Engineer: The target is a DUF192 domain-containing protein from a Candidatus Aenigmatarchaeota archaeon.

Target sequence: MDSYKKIEALKQELGLHKVEIARTYLQQSFGLMFRKSIPDDYGMWFEFKKPKNVLVHTWFMRFPIDIWFFDANFKLIGVVKCLKPWRVVRMDNVKAVLETKCRR

Starting nanobody, numbered sequentially along the chain: QVQLQESGGGLVQAGGSLRLSCAASGSSSNLISMDWDRQAPGKQRELVATITSGGDTNYADSVKGRFTISRDNAKNTVYLQMNSLKPEDTAVYYCNATYRWAPHIAFFYWGQGTQVTVSS

The predicted pose of the binder on its target:
Amino acid sequence: MDSYKKIEALKQELGLHKVEIARTYLQQSFGLMFRKSIPDDYGMWFEFKKPKNVLVHTWFMRFPIDIWFFDANFKLIGVVKCLKPWRVVRMDNVKAVLETKCRR
Amino acid sequence: QVQLQESGGGLVQAGGSLRLSCAASGSSSNLISMDWDRQAPGKQRELVATITSGGDTNYADSVKGRFTISRDNAKNTVYLQMNSLKPEDTAVYYCNATYRWAPHIAFFYWGQGTQVTVSS
């Protein structure tokens, strides 16, 4: 799968040792919401069937996150660094989203 | 896949009224909100009015008291009643709808827009 190859490349580029793909209903439904913390080297990957215009909010998040947006070819098309809880961001033409802990 | 079709735009004299409609294809399941935005030549797109699936409304200060957003759930259609129109209201008006995919991720869709022109 192209996404698995992309995820492995991102793990090396970003220093992530674990990237969970949101496959279960709970992972897709909640992402990182309600968690007290996550490791600095952890990410969660959300993938849509087709590219979509997406809105991501951080309601009920307990820490800031970095949000990475990828197009249909898994090219990076946007990054929102250290988005605080209780915020909203938009991005057009998104095939996948990676959520990681805020890194300066 | 949701498609939005705006209608009701046109040319009107200042002080006049227009009613815009936006019909959304597909189900209203997971609808969060429907909005009207506008974009005048050379300006950024701005929010005009919002209505949530629960019926709560909000308006830009520039249109409060003159514009009214409403929704017909049975027809999956949102309306913008625009009264006391001013030349400053001249713009392309866009419908937008936002649908929940997951608790923290939503999809949004734009219509193609309808022109409103207010002559002095």

Analyst: All structures and effects on binding here come from a prediction model, not from laboratory measurement.

Engineer: What does I32L+S33F do in the binder's CDR1?

Analyst: Predicted affinity is higher, so this mutant becomes the incumbent. Neither original residue has a steady target contact. L32 still has none, but the larger F33 grazes target L55 and R90, and binder W101 gains contact with target Q28. The added hydrophobic surface may help, though the two mutations cannot be separated.

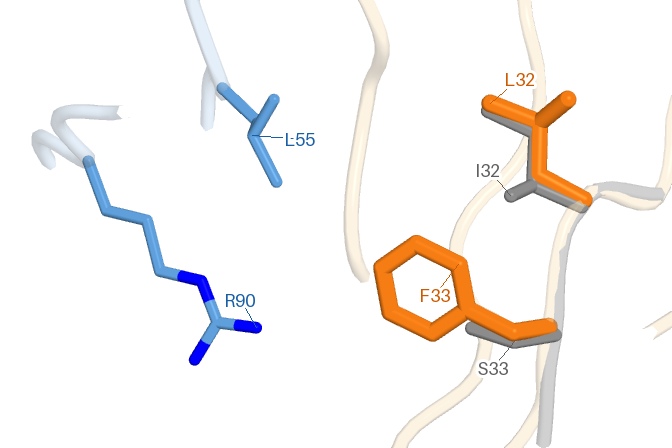
I32L+S33F near target L55 and R90, with old side chains gray, new ones orange and target residues blue. Here and below, any dashes link polar atoms that lie close in one sampled model; a bond that most other predictions lack is treated as absent in the text.

Engineer: And P103N+H104N, in CDR3?

Analyst: The modelled interface improves greatly, and both mutations carry forward. P103 lies against target S29 and M33, with a backbone hydrogen bond to H57. N103 instead meets target F30, G31 and F46 and hydrogen-bonds to the G31 backbone. N104 gives up histidine's packing with target M33 and F46, but keeps the backbone pairing with H57 and the hydrogen bond to E99, and its side chain bonds to the H57 backbone. Small amides plausibly suit these exposed backbone groups. Elsewhere some contacts go, while binder L32 reaches target W59.

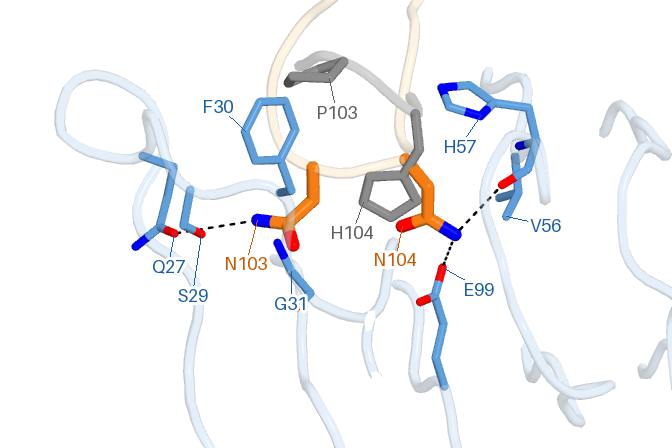
P103N+H104N with target F30, G31, H57 and E99.

Engineer: How does T98W+F107L fare, also in CDR3?

Analyst: It underperforms badly in silico, with no reliable placement on the target. In the incumbent, T98 only brushes target L55 and R90, while F107 rests against target F48, K52 and V54. Tryptophan may be too bulky, or leucine a poor substitute for the ring.

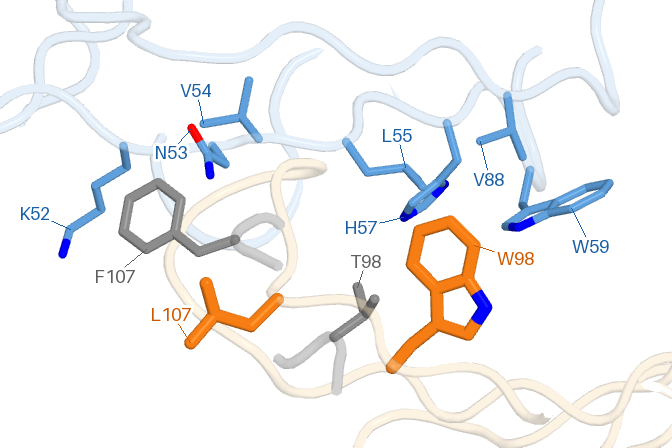
T98W+F107L with target K52, V54 and L55.

Engineer: What about W101H+A106I?

Analyst: This is expected to hurt severely, and the model cannot settle on a binding mode. W101 covers target T24, F46 and F48, where histidine would offer less hydrophobic surface. A106 pairs its backbone with target strand residue L55, and a branched side chain might crowd that junction.

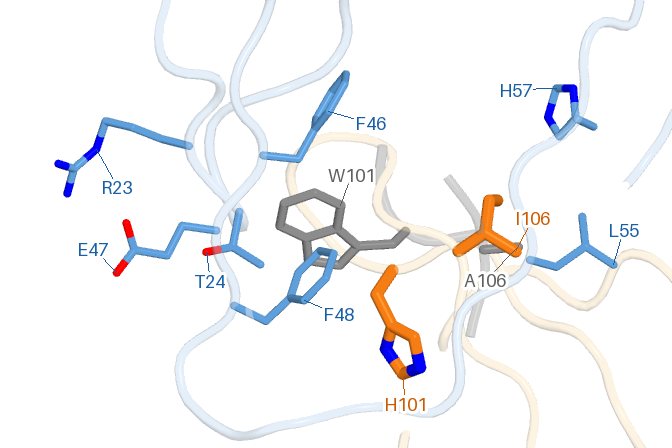
W101H+A106I laid onto the incumbent's pose, with target T24, F46, F48 and L55.

Engineer: Suppose the mutant is F33T+F107L?

Analyst: Predicted affinity is much lower, and the docking is uncertain. The mutant removes F33's light touch on target L55, W59 and R90, along with F107's ring beside target F48. F107L recurs, which casts suspicion on it without isolating it.

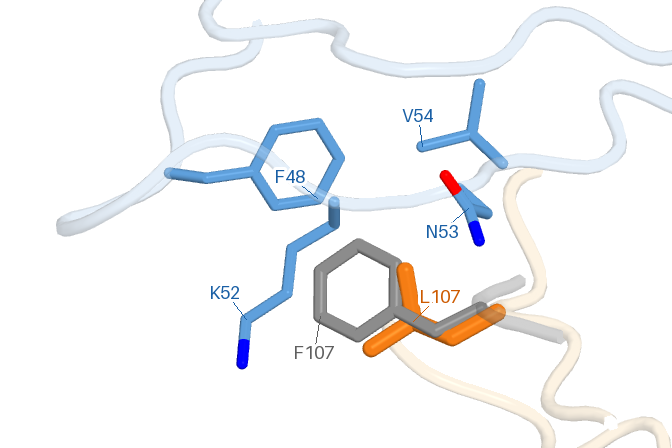
F107L with target F48, K52 and V54.

Engineer: And F107L+F108L?

Analyst: The modelled interface deteriorates sharply, although the complex still forms. L107 retains target F48 and K52 but loses V54. L108 keeps phenylalanine's backbone pairing with target N53 and its packing with N53, V54 and R90, and adds L55. Flat rings may fit this strand surface better, but such small contact changes hardly explain the drop.

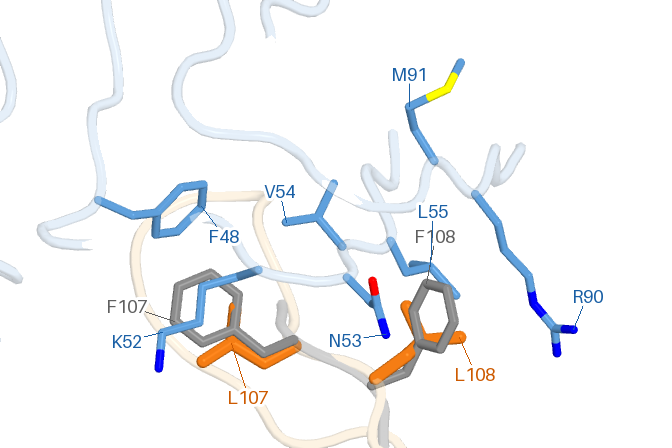
F107L+F108L with target F48, K52, N53, V54 and R90.

Engineer: What happens with R100Y+A106W?

Analyst: It falls far below the incumbent in silico. R100 has no steady contact, and Y100 merely skims target S29. W106 keeps the pairing with target L55, extends to H57 and W59, and hydrogen-bonds to H57. However, binder L32 loses target W59, W101 loses T24, and N103 trades its G31 hydrogen bond for bonds to Q28. The added bulk seems to displace existing interactions.

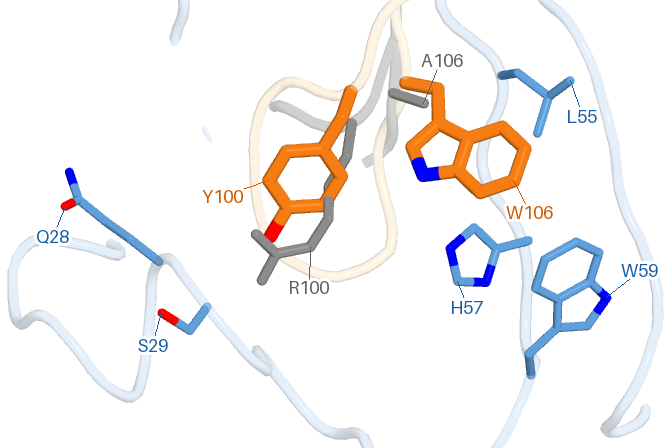
R100Y+A106W with target S29, L55, H57 and W59.

Engineer: How about W101Y+A102L?

Analyst: This outperforms the incumbent in silico and replaces it. Y101 keeps tryptophan's contacts with target T24 and F48 but releases F46. Where A102 has no steady contact, L102 reaches target A22, R23, T24 and F46. The pair plausibly shares the surface better, with leucine covering the hydrophobic spot that the smaller ring leaves.

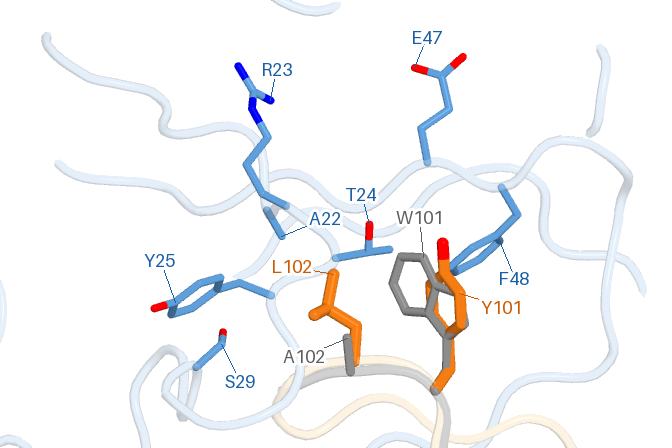
W101Y+A102L with target A22, R23, T24 and F48.

Engineer: What does L32W+F108W give?

Analyst: Much lower predicted affinity. W32 adds target H57 to leucine's contact with W59. W108 keeps phenylalanine's contacts, reaches target D92 and hydrogen-bonds to the V54 backbone. Yet the incumbent's salt bridge from binder D35 to target R90 disappears, as do binder T98's contact with L55 and N103's hydrogen bond to S29. The larger rings may push their neighbours out of position.

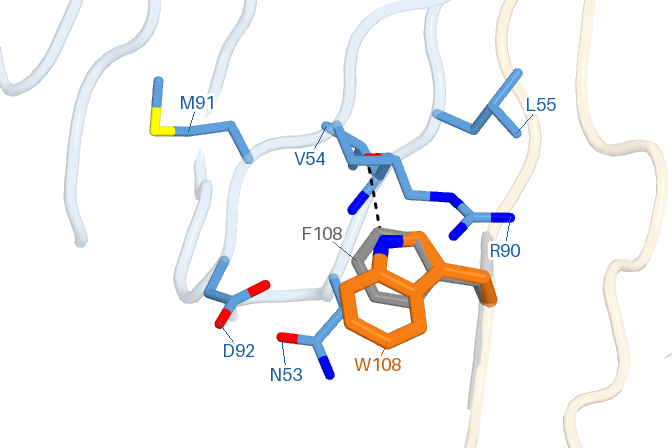
F108W with target N53, V54, R90 and D92.

Engineer: And L32Q+F107A?

Analyst: It is expected to hurt a great deal, and no dependable complex emerges. Glutamine puts a polar group where L32 meets target W59, and alanine strips away the ring lying on target F48, K52 and V54. Both plausibly cost hydrophobic packing.

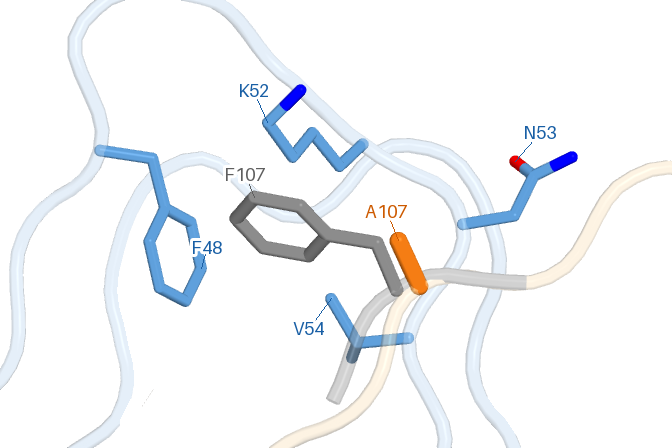
F107A with target F48, K52 and V54.

Engineer: Where does Y101D+N103L land?

Analyst: Far behind the incumbent in silico, without a trustworthy pose. Aspartate replaces the ring against target T24 and F48 with a charge that is costly to bury. Leucine cannot reproduce N103's side-chain hydrogen bonds to target S29 and G31. Either could be responsible.

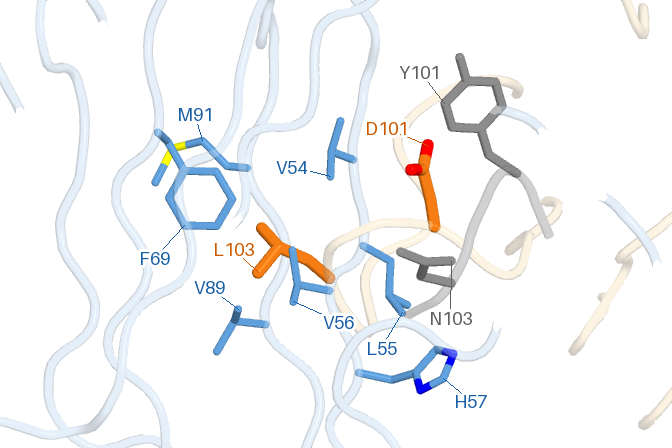
Y101D+N103L laid onto the incumbent's pose, with target V54, L55, V56 and H57.

Engineer: What about L102R+N103P?

Analyst: Predicted affinity drops steeply, and the binder's position is unresolved. Arginine brings a positive charge to L102's site beside target R23 and F46, which probably suits neither. Proline has no side-chain group to bond with target S29 or G31.

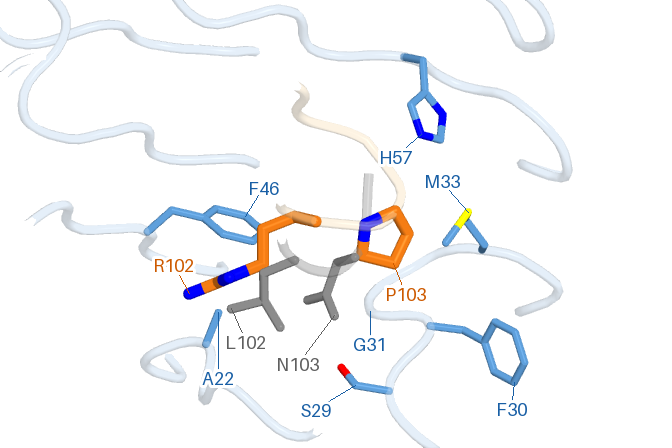
L102R+N103P laid onto the incumbent's pose, with target A22, S29, G31 and F46.

Engineer: How does N104L+F108S do?

Analyst: It underperforms by a wide margin in silico, with no convincing fit. Leucine cannot make N104's side-chain hydrogen bonds to target E99 and the H57 backbone. Serine removes most of the surface F108 presents to target N53, V54, L55 and R90. Both ends of the backbone pairing may be weakened.

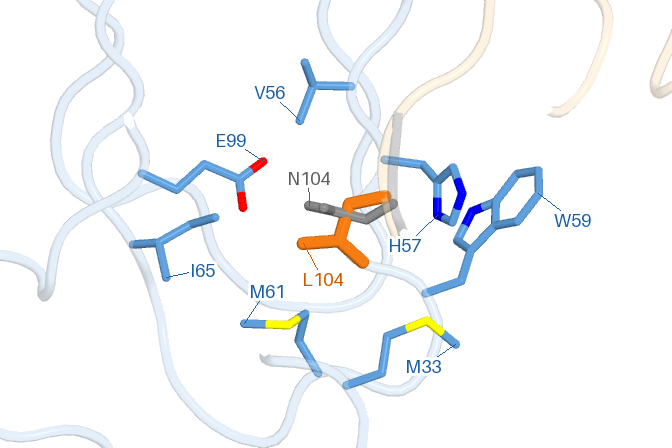
N104L with target M33, H57 and E99.

Engineer: And N103Y+N104F?

Analyst: This is expected to hurt heavily, and the model finds no clear arrangement. The asparagines hydrogen-bond to target S29, G31, H57 and E99. Rigid aromatic rings are unlikely to reproduce that close-range network and may crowd it.

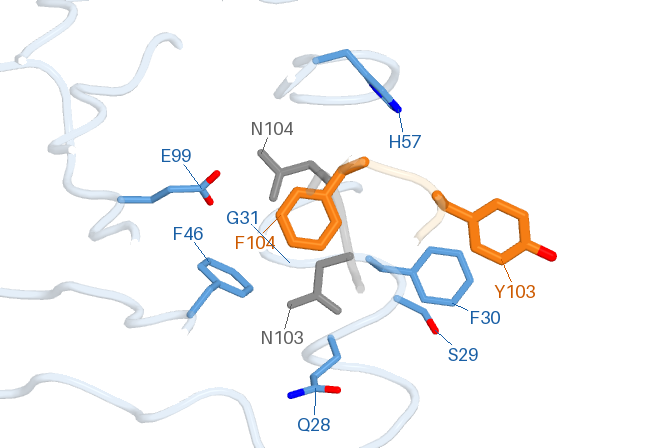
N103Y+N104F with target S29, G31, H57 and E99.

Engineer: What if Y101W+N104H restores those starting residues?

Analyst: The modelled interface deteriorates markedly. W101 keeps target F48 but loses T24. H104 still bonds to target H57 and E99 and adds F46, but lacks asparagine's side-chain bond to the H57 backbone. Binder L102 also loses target A22, and L32 loses W59. Tryptophan serves in earlier incumbents, so the trouble may lie with histidine or with fitting larger rings around L102.

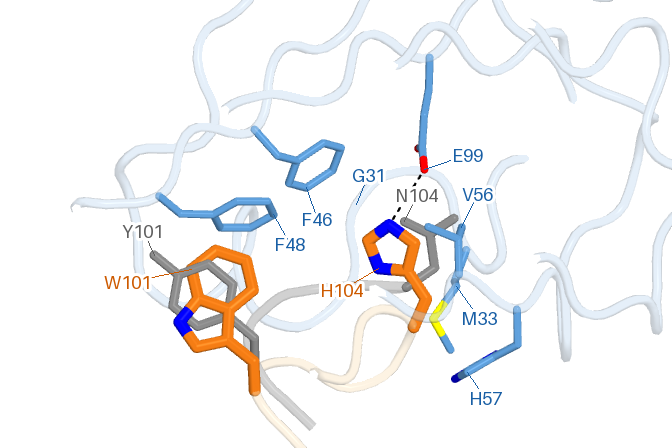
Y101W+N104H with target F46, F48, H57 and E99.

Engineer: What comes of L102S+N103P?

Analyst: Predicted affinity is far lower. S102 retains only a faint touch on target F46 from leucine's broad contact. P103 sits against target S29, F30 and M33 and makes a backbone bond to H57, but asparagine's bonds to S29 and G31 are gone. The binder's D35 salt bridge to target R90 is lost too, suggesting that the disturbance spreads beyond the loop.

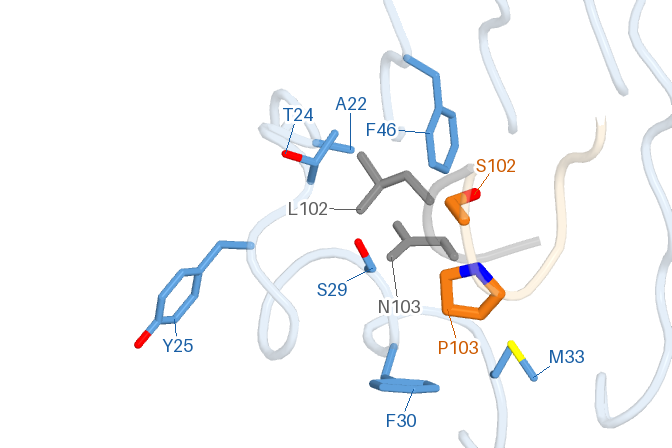
L102S+N103P with target A22, T24, S29, F30 and F46.

Engineer: And L102A+N103P?

Analyst: It also underperforms greatly in silico. A102 just grazes target Q28, and P103 makes the same contacts as in the serine mutant. Binder L32 loses target W59, while F33 and T98 lose L55. Serine's polarity is therefore unlikely to be the whole problem; the lost leucine, the proline or both probably matter.

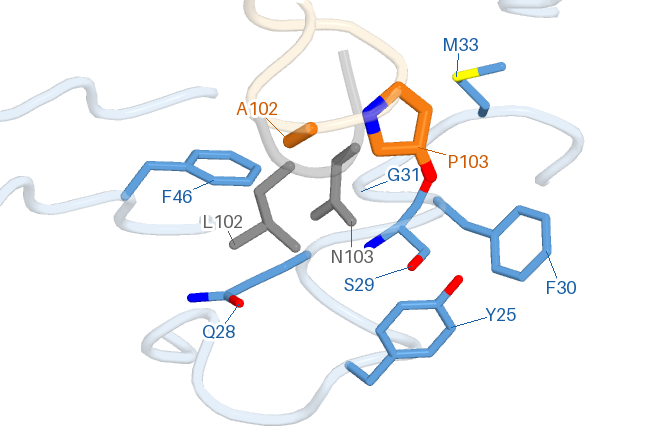
L102A+N103P with target Q28, S29, F30 and F46.

Engineer: How does L32Y+N103K compare?

Analyst: It is expected to hurt, though less severely, and the incumbent stays. Y32 keeps target W59 and adds a hydrogen bond to H57. K103 still hydrogen-bonds to target S29 and stretches to A22 and M44, but the G31 bond goes, and binder L102 loses target F46. Lysine may partly substitute for asparagine while crowding its neighbour.

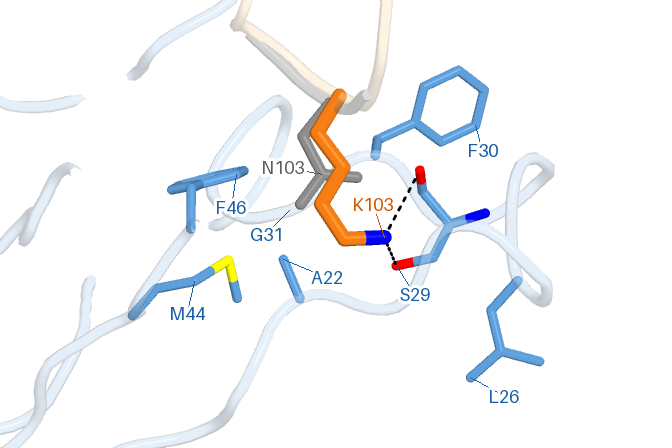
N103K with target A22, S29, G31, M44 and F46.

Engineer: Which design is best overall?

Analyst: The one carrying I32L+S33F+W101Y+A102L+P103N+H104N. Its modelled interface is confident, and it far outperforms the start in silico.

Final sequence: QVQLQESGGGLVQAGGSLRLSCAASGSSSNLLFMDWDRQAPGKQRELVATITSGGDTNYADSVKGRFTISRDNAKNTVYLQMNSLKPEDTAVYYCNATYRYLNNIAFFYWGQGTQVTVSS

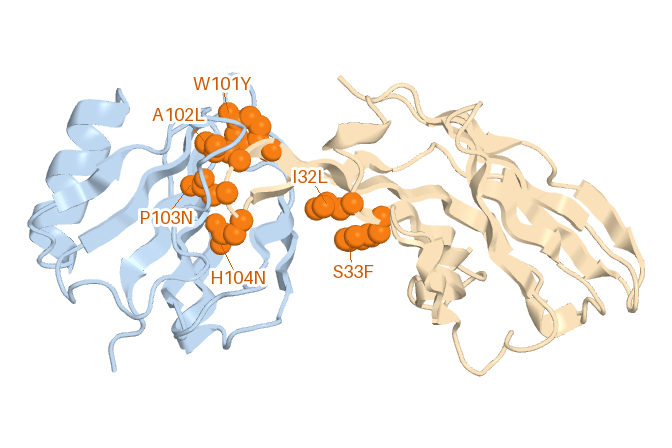
The final complex, with the target pale blue, the binder pale orange and side chains that differ from the start as orange spheres.

Engineer: So what does this target want from a binder?

Analyst: The predictions favor a CDR3 that runs along the target's strand, with the backbones of binder residues 104, 106 and 108 paired to target H57, L55 and N53. Around target F46 and F48 they favor hydrophobic cover: an aromatic ring at binder 101, leucine at 102, the unchanged I105 and phenylalanine at 107. Small amides at 103 and 104 suit the hydrogen-bonding groups of target S29, G31, H57 and E99. Alanine at 106 and phenylalanine at 108 complete the strand. From CDR1, L32 and F33 cover target W59 and L55, while D35 pairs with target R90.

The predictions disfavor charges at binder 101 or 102, smaller residues at 102, 107 or 108, proline or bulky groups in place of the asparagines, and tryptophan at 32, 98, 106 or 108. Extra contacts tend not to pay when they displace existing ones. Because every mutant changes a pair of residues, these preferences at single positions remain inferences.